The target is the prophage maintenance system killer protein from Mycobacteriales.

Target sequence: MSIEHLSGTIIEGINARIGGGLRDHEMLAGAVGRPMTSAFGQEAFPTVWDKAGVYIHSLSSTQCFSDGNKRTAWISAVTFLELNGVGLRPVMTVEAEAFVLAVSRSLFDTTDDPGRTLRRAAEWFRVNAIW

Starting nanobody, numbered sequentially along the chain: QVQLQESGGGLVQAGGSLRLSCAASGNLDRYSSLGWYRQAPGKERELVAGIPRGGLFRYADSVKGRFTISRDNAKNTVYLQMNSLKPEDTAVYYCAVKLKPLVVLLRSKRYWGQGTQVTVSS

Backbone model:
């Protein structure tokens, strides 16, 4: 069973339900495509954990929607995990907001390690997953 | 409609083996996860082995190296091969699946079989 990715239609629908609206079709298309990025036959984000972190980063750090970008990012990442058979432990709202903010700002990246935030996000999803 | 039919349970001596089968309704690709859980008397139901999408199989620490989950897509069947069985493996074993969400959901519903008893004698 291969990994199923979110469509732009699903992500737009998530945002619409929380009161937003699509502002930039090209930004959304980029966010939809980024988790599937590959080079030289290798996926840049091979695991469901890596991809969940990328959904958070891409949707929360861009302005695809007029409102609710961070909440859309969180719900999209959780929906992606559920689509692929993975749940999360209960997560308090303040914890989820802090997590999304940290990822959106690339808070743990360094000059020598610009991928560090995304790897930490993937590890966070892996550790907090339930079956 | 999700229908799960378990088989293969029984009484076995310690060190023995059993293979559990779960026939699932429809094509297995309709599910986001396939799994086996167990519940011993007086204990909470626990994951034994699971197959999410993306090929990252999961096992409880207590069964690693002894149990193997697998699937046969042509037969729409999930298996649990249980080797080197121990008395602490005695439980009711449940097949479980989650459907792929049709719409955005904050949580997925898990569907359960009726269970099959595995009893491991010392």

Every structure and binding outcome here is a computed prediction, untested by experiment.

Which binds more strongly, D29Y/G55F or the starting nanobody? In CDR1, D29 sits near a like charge, the target's E4, while G55 in CDR2 only grazes the target's M1. The starting design is predicted to be far stronger and remains the incumbent. The candidate has no reliable docked position. Two new aromatic rings may crowd the target's N-terminus, though neither can be blamed alone.

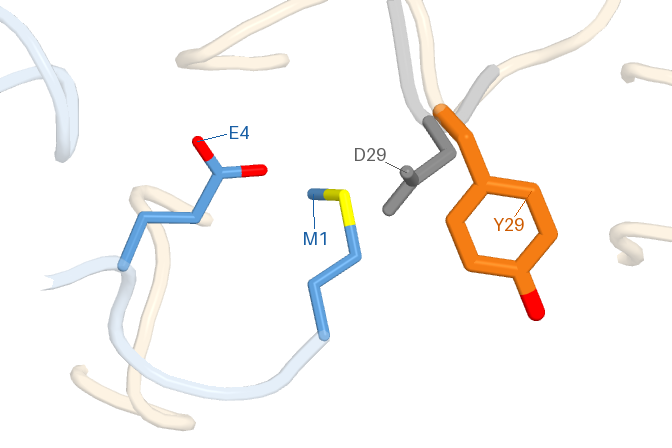
D29Y near target M1 and E4, with the old side chain gray, the new one orange and target residues blue. These views use one predicted model apiece and draw its polar contacts as dashes; only those that persist from model to model count as bonds in the text.

Does S33T/K98H/P101T/L106Q strengthen, weaken or preserve binding? S33 in CDR1 rests against the target's G85. In CDR3, K98 forms a salt bridge with target E82, P101 leans on target E82 and L83, and L106 has no lasting contact. It weakens binding greatly, by this estimate, and the complex becomes uncertain. Histidine is mostly uncharged and threonine lacks proline's rigidity, so either could contribute.

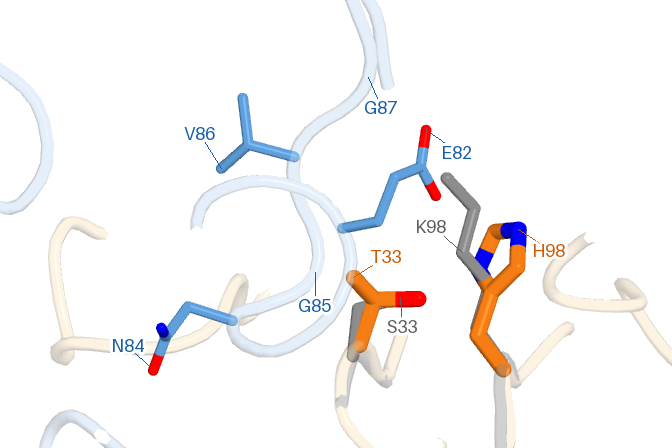
K98H and S33T, laid onto the earlier pose, near target E82, N84 and G85.

Is S33G/R53K/G54A/L106M affinity-enhancing, affinity-reducing or neutral? Besides S33 and L106, it alters two CDR2 residues. R53 lies against the target's M1, E4 and N84, forms a salt bridge with E4, and hydrogen-bonds to the backbones of S2 and N84. The binder's G54 shares a backbone hydrogen bond with target M1. The prediction is strongly affinity-reducing, with no dependable placement. Lysine keeps the charge but lacks arginine's broad hydrogen-bonding tip, and alanine restricts the backbone. Both are plausible causes, but neither is isolated.

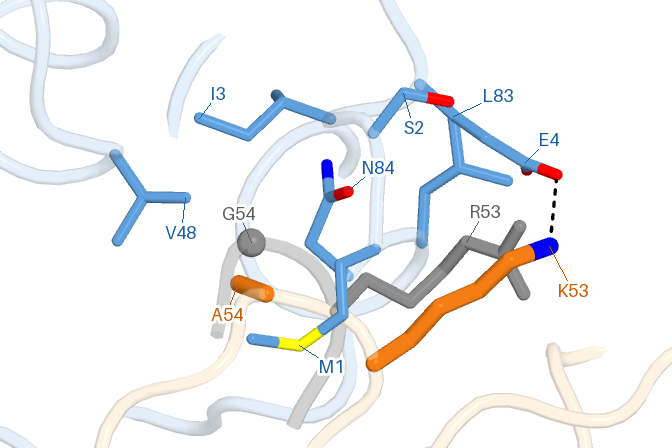
R53K and G54A beside target M1, S2, E4 and N84.

How does S32D/S33L/K100S/L105F rank against the incumbent? S32 and S33 touch the target's N84 and G85, respectively. In CDR3, K100 meets target L83 and pairs with the charge of E4, while L105 just brushes target T79. The incumbent is expected to bind far more strongly. The candidate finds no convincing fit, perhaps because it removes a positive charge and adds a negative one against an acidic surface.

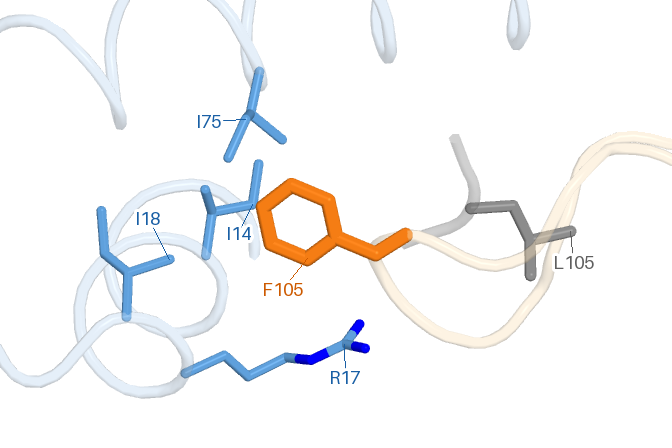
L105F, laid onto the earlier pose, near target I14, R17, I18 and I75.

What is the best estimate for R53W alone? It replaces the arginine that ties together the target's M1, S2, E4 and N84. Predicted binding weakens drastically, and no trustworthy complex emerges. This time the loss belongs to one position. Tryptophan offers plenty of surface but no positive charge for target E4, and its rigid rings probably fit poorly where a flexible side chain lay.

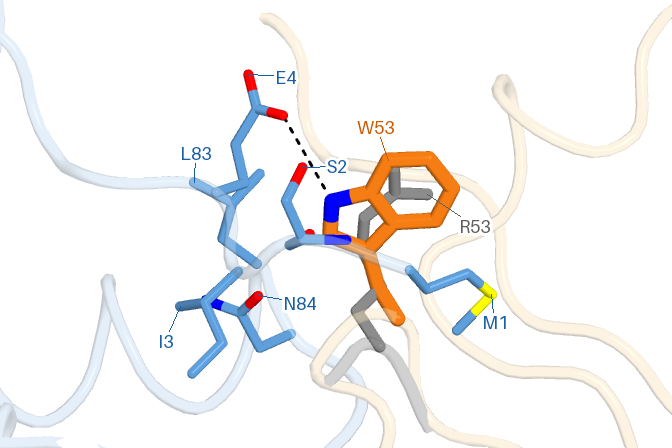
R53W with target M1, S2, E4 and N84.

How should R53F/S108E be classified? It changes the same arginine along with S108 in CDR3, whose backbone hydrogen-bonds to the target's E82. It is computed to be strongly affinity-reducing, with the docking unresolved. Phenylalanine cannot form the salt bridge either, which may be explanation enough, although a glutamate near target E82 could add repulsion.

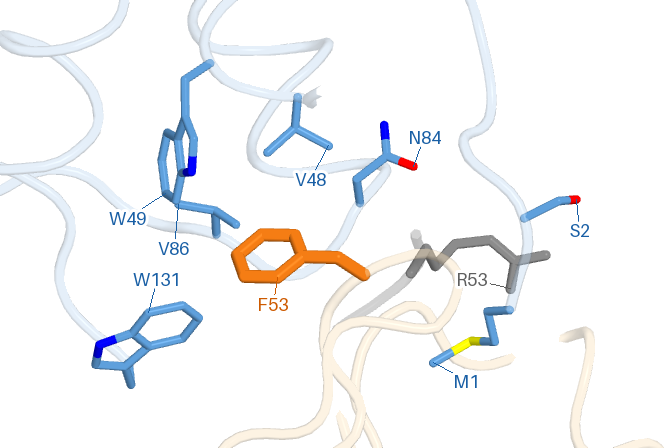
R53F with target M1, W49, N84 and W131.

Which is the stronger binder, P52S/L56G/R58K/R110E or the incumbent? In CDR2, P52 and R58 lie against the target's last residue, W131, and L56 touches target T47. R110 in CDR3 hydrogen-bonds to the backbone of W131. The incumbent appears far stronger in the prediction, and the candidate cannot be placed with confidence. Disturbing so much around W131 may be the trouble, especially the charge reversal near the target's negative C-terminus.

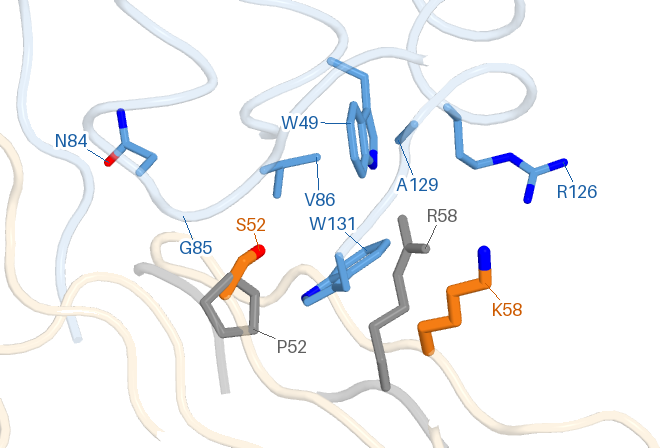
P52S and R58K near target W49, G85 and W131.

Does P52S by itself strengthen, weaken or preserve binding? The proline it removes sits against the target's W131. It strengthens binding, by this estimate, and becomes the incumbent. S52 now touches target G85, and the binder's L56 picks up contact with W131. A small, less constrained residue may let CDR2 settle differently. The previous candidate therefore carried a useful substitution in unfavorable company.

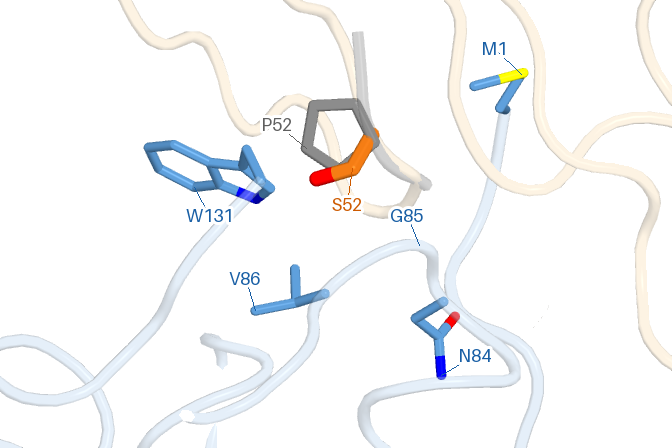
P52S among target N84, G85, V86 and W131.

Would S33K/L99E enhance affinity, reduce it or leave it alone? In the new incumbent, S33 only skims the target's G85, and L99 in CDR3 makes no persistent contact. The pair is predicted to be affinity-enhancing, and both are carried forward. K33 reaches target G85 and W131, while E99 still has no regular partner. The binder's framework Y37 gains a hydrogen bond to W131, though L56 loses touch with that residue. Lysine's reach and charge plausibly suit the target's C-terminus, but L99E may share the credit.

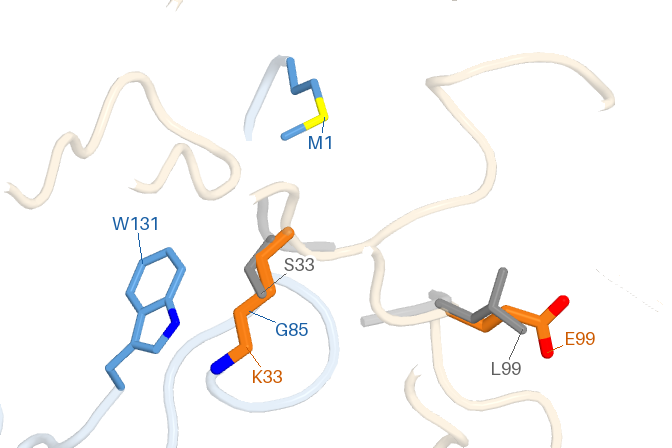
S33K and L99E with target M1, G85 and W131.

Where does S32I/R58I/L105W/R107G rank against the incumbent? S32 lightly touches the target's M1 and the stretch from E82 to G85. R58 rests on target W131, L105 now meets target I75, and R107 in CDR3 has no stable contact. The candidate is modelled as stronger and takes over with all four substitutions.

I32 settles against target G85, I58 keeps the W131 contact, and W105 lies against target R17, while G107 remains unengaged. The binder's L56 regains W131, and G54 switches its backbone hydrogen bond from target M1 to N84. In CDR3, K100 lets go of target L83 and P101 of E82. Added nonpolar surface probably outweighs those losses, but no single substitution can claim the gain.

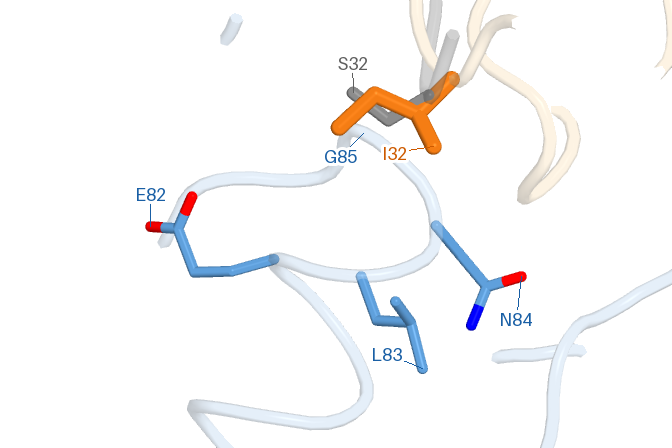
S32I beside target E82, L83, N84 and G85.

What would L56M/V103T do to binding? L56 touches the target's W131, and V103 in CDR3 has no consistent partner. Computed binding strengthens, making this the incumbent. M56 extends across the target's W49, V86, I130 and W131, whereas T103 stays out of steady contact. Methionine's longer, unbranched side chain seems to fill this hydrophobic patch better, making it the likelier contributor.

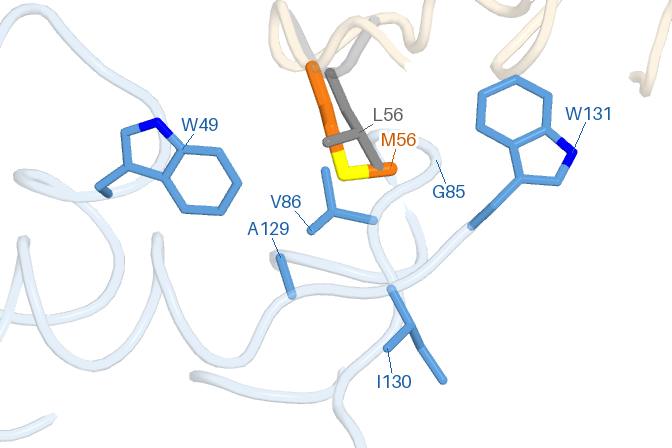
L56M against target W49, V86, I130 and W131.

Is I51Y/V104N enhancing, reducing or neutral for affinity? I51 in CDR2 has only glancing contact with the target's W131, while V104 in CDR3 sits against I10 and T79 on the target's helices. It is predicted to be affinity-reducing and is set aside. Y51 reaches target M1, but N104 holds no lasting contact, and the binder's W105 slips off target G13. A polar amide probably suits this largely nonpolar spot poorly, though the tyrosine may also cost something.

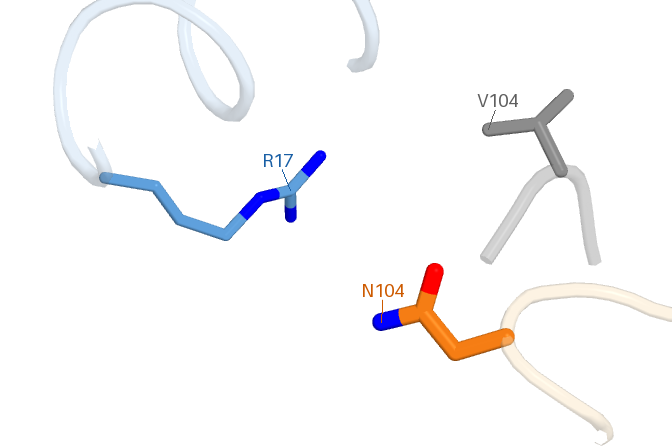
V104N near target R17, with the old binder laid onto the new pose.

Which binds more tightly, K33I/I58V or the incumbent? K33 spans the target's G85 and W131, and I58 also presses on W131. The incumbent is far stronger in the model, which finds no reliable arrangement for the candidate. Both substitutions shorten side chains around W131, and one removes a positive charge, so together they may leave the target's tail poorly held.

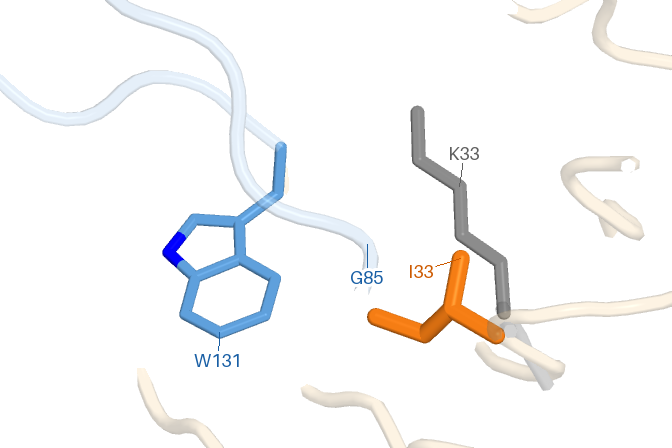
K33I beside target G85 and W131.

Does S52L/R53K strengthen, weaken or preserve binding? S52 lies against the target's G85, and R53 still engages target M1, S2, E4 and N84. It weakens binding sharply, by this estimate, leaving the geometry uncertain. Leucine may be too bulky where serine outperformed proline. Lysine again fails to rescue a candidate lacking the arginine, although it is never tested alone.

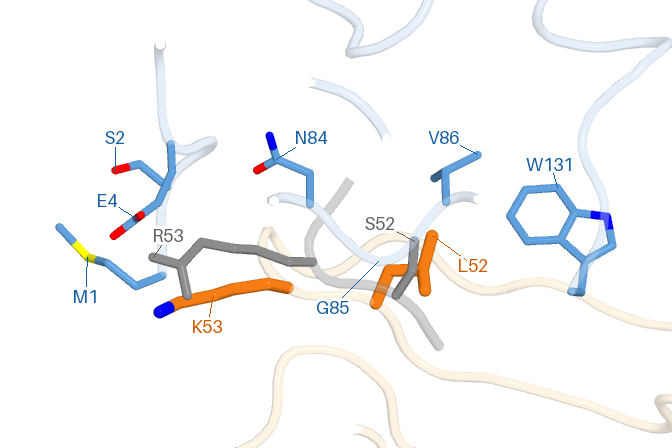
R53K and S52L near target M1, E4, N84 and G85.

Which class does L34F/M56L fall into? L34 in CDR1 touches the target's M1, and M56 covers the patch formed by target W49, V86, I130 and W131. The prediction is affinity-reducing, so the incumbent stays. F34 keeps the M1 contact, but L56 retains only W131. That retreat supports the case for methionine, even though an effect from L34F cannot be excluded.

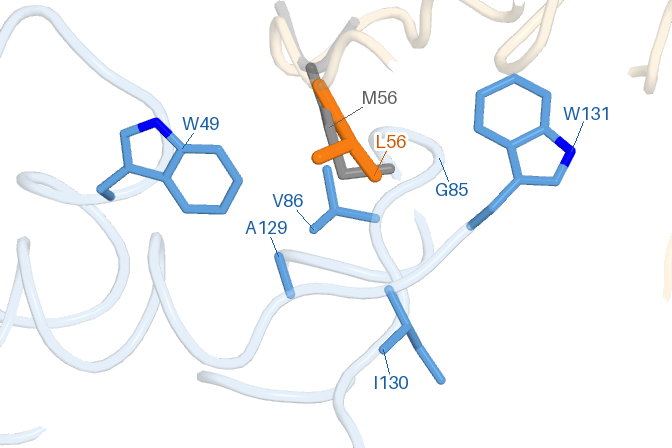
M56L with target W49, V86, I130 and W131.

How does L28F/D29G/K33N/R53Y compare with the incumbent? In CDR1, L28 brushes the target's M1, and D29 brushes M1 and S2. K33 contacts target G85 and W131, and R53 holds the salt bridge to target E4. The incumbent is predicted to bind far more strongly, and the candidate has no credible docking. Losing both positive side chains is a likely cause, consistent with the poor showing of every candidate that replaces R53.

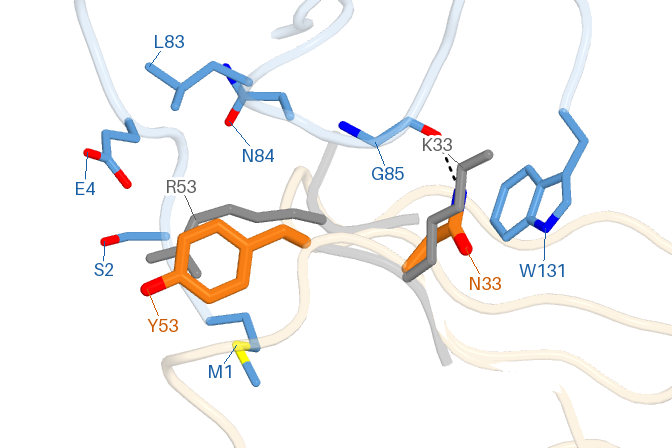
R53Y and K33N near target E4, N84, G85 and W131.

The best design overall carries S32I/S33K/P52S/L56M/R58I/L99E/V103T/L105W/R107G. It has a confidently modelled interface and is predicted to bind far better than the starting nanobody.

Final sequence: QVQLQESGGGLVQAGGSLRLSCAASGNLDRYIKLGWYRQAPGKERELVAGISRGGMFIYADSVKGRFTISRDNAKNTVYLQMNSLKPEDTAVYYCAVKEKPLTVWLGSKRYWGQGTQVTVSS

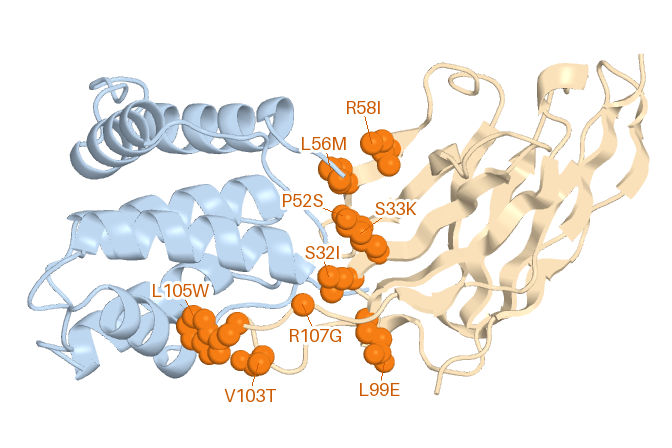
The final complex, with the target pale blue, the binder pale orange and side chains that differ from the start shown as orange spheres.

The predictions favor a binder that holds both ends of the target chain and the surface between them. At the target's N-terminus, they favor arginine at binder position 53, joined by K100 in pairing with target E4, while L34 and framework R71 cover target M1. Along the target's N84 and G85, the preferred arrangement has backbone hydrogen bonds from R53 and G54, a small serine at 52 and contact from I32.

Around target W131, they favor a long, positive K33, a hydrogen bond from Y37 and nonpolar support from L47 and I58, with a flexible M56 reaching on to target W49, V86 and I130. The target's helices appear to want hydrophobic CDR3 residues: P101 against L83, V104 against I10 and T79, and W105 against G13, I14 and R17.

The clearest thing to avoid is replacing R53. With less certainty, because these substitutions came in groups, the predictions also discourage bulk at binder position 52, shorter side chains at 33 and 56, a polar residue at 104, and new negative charges near the target's E82 or C-terminus.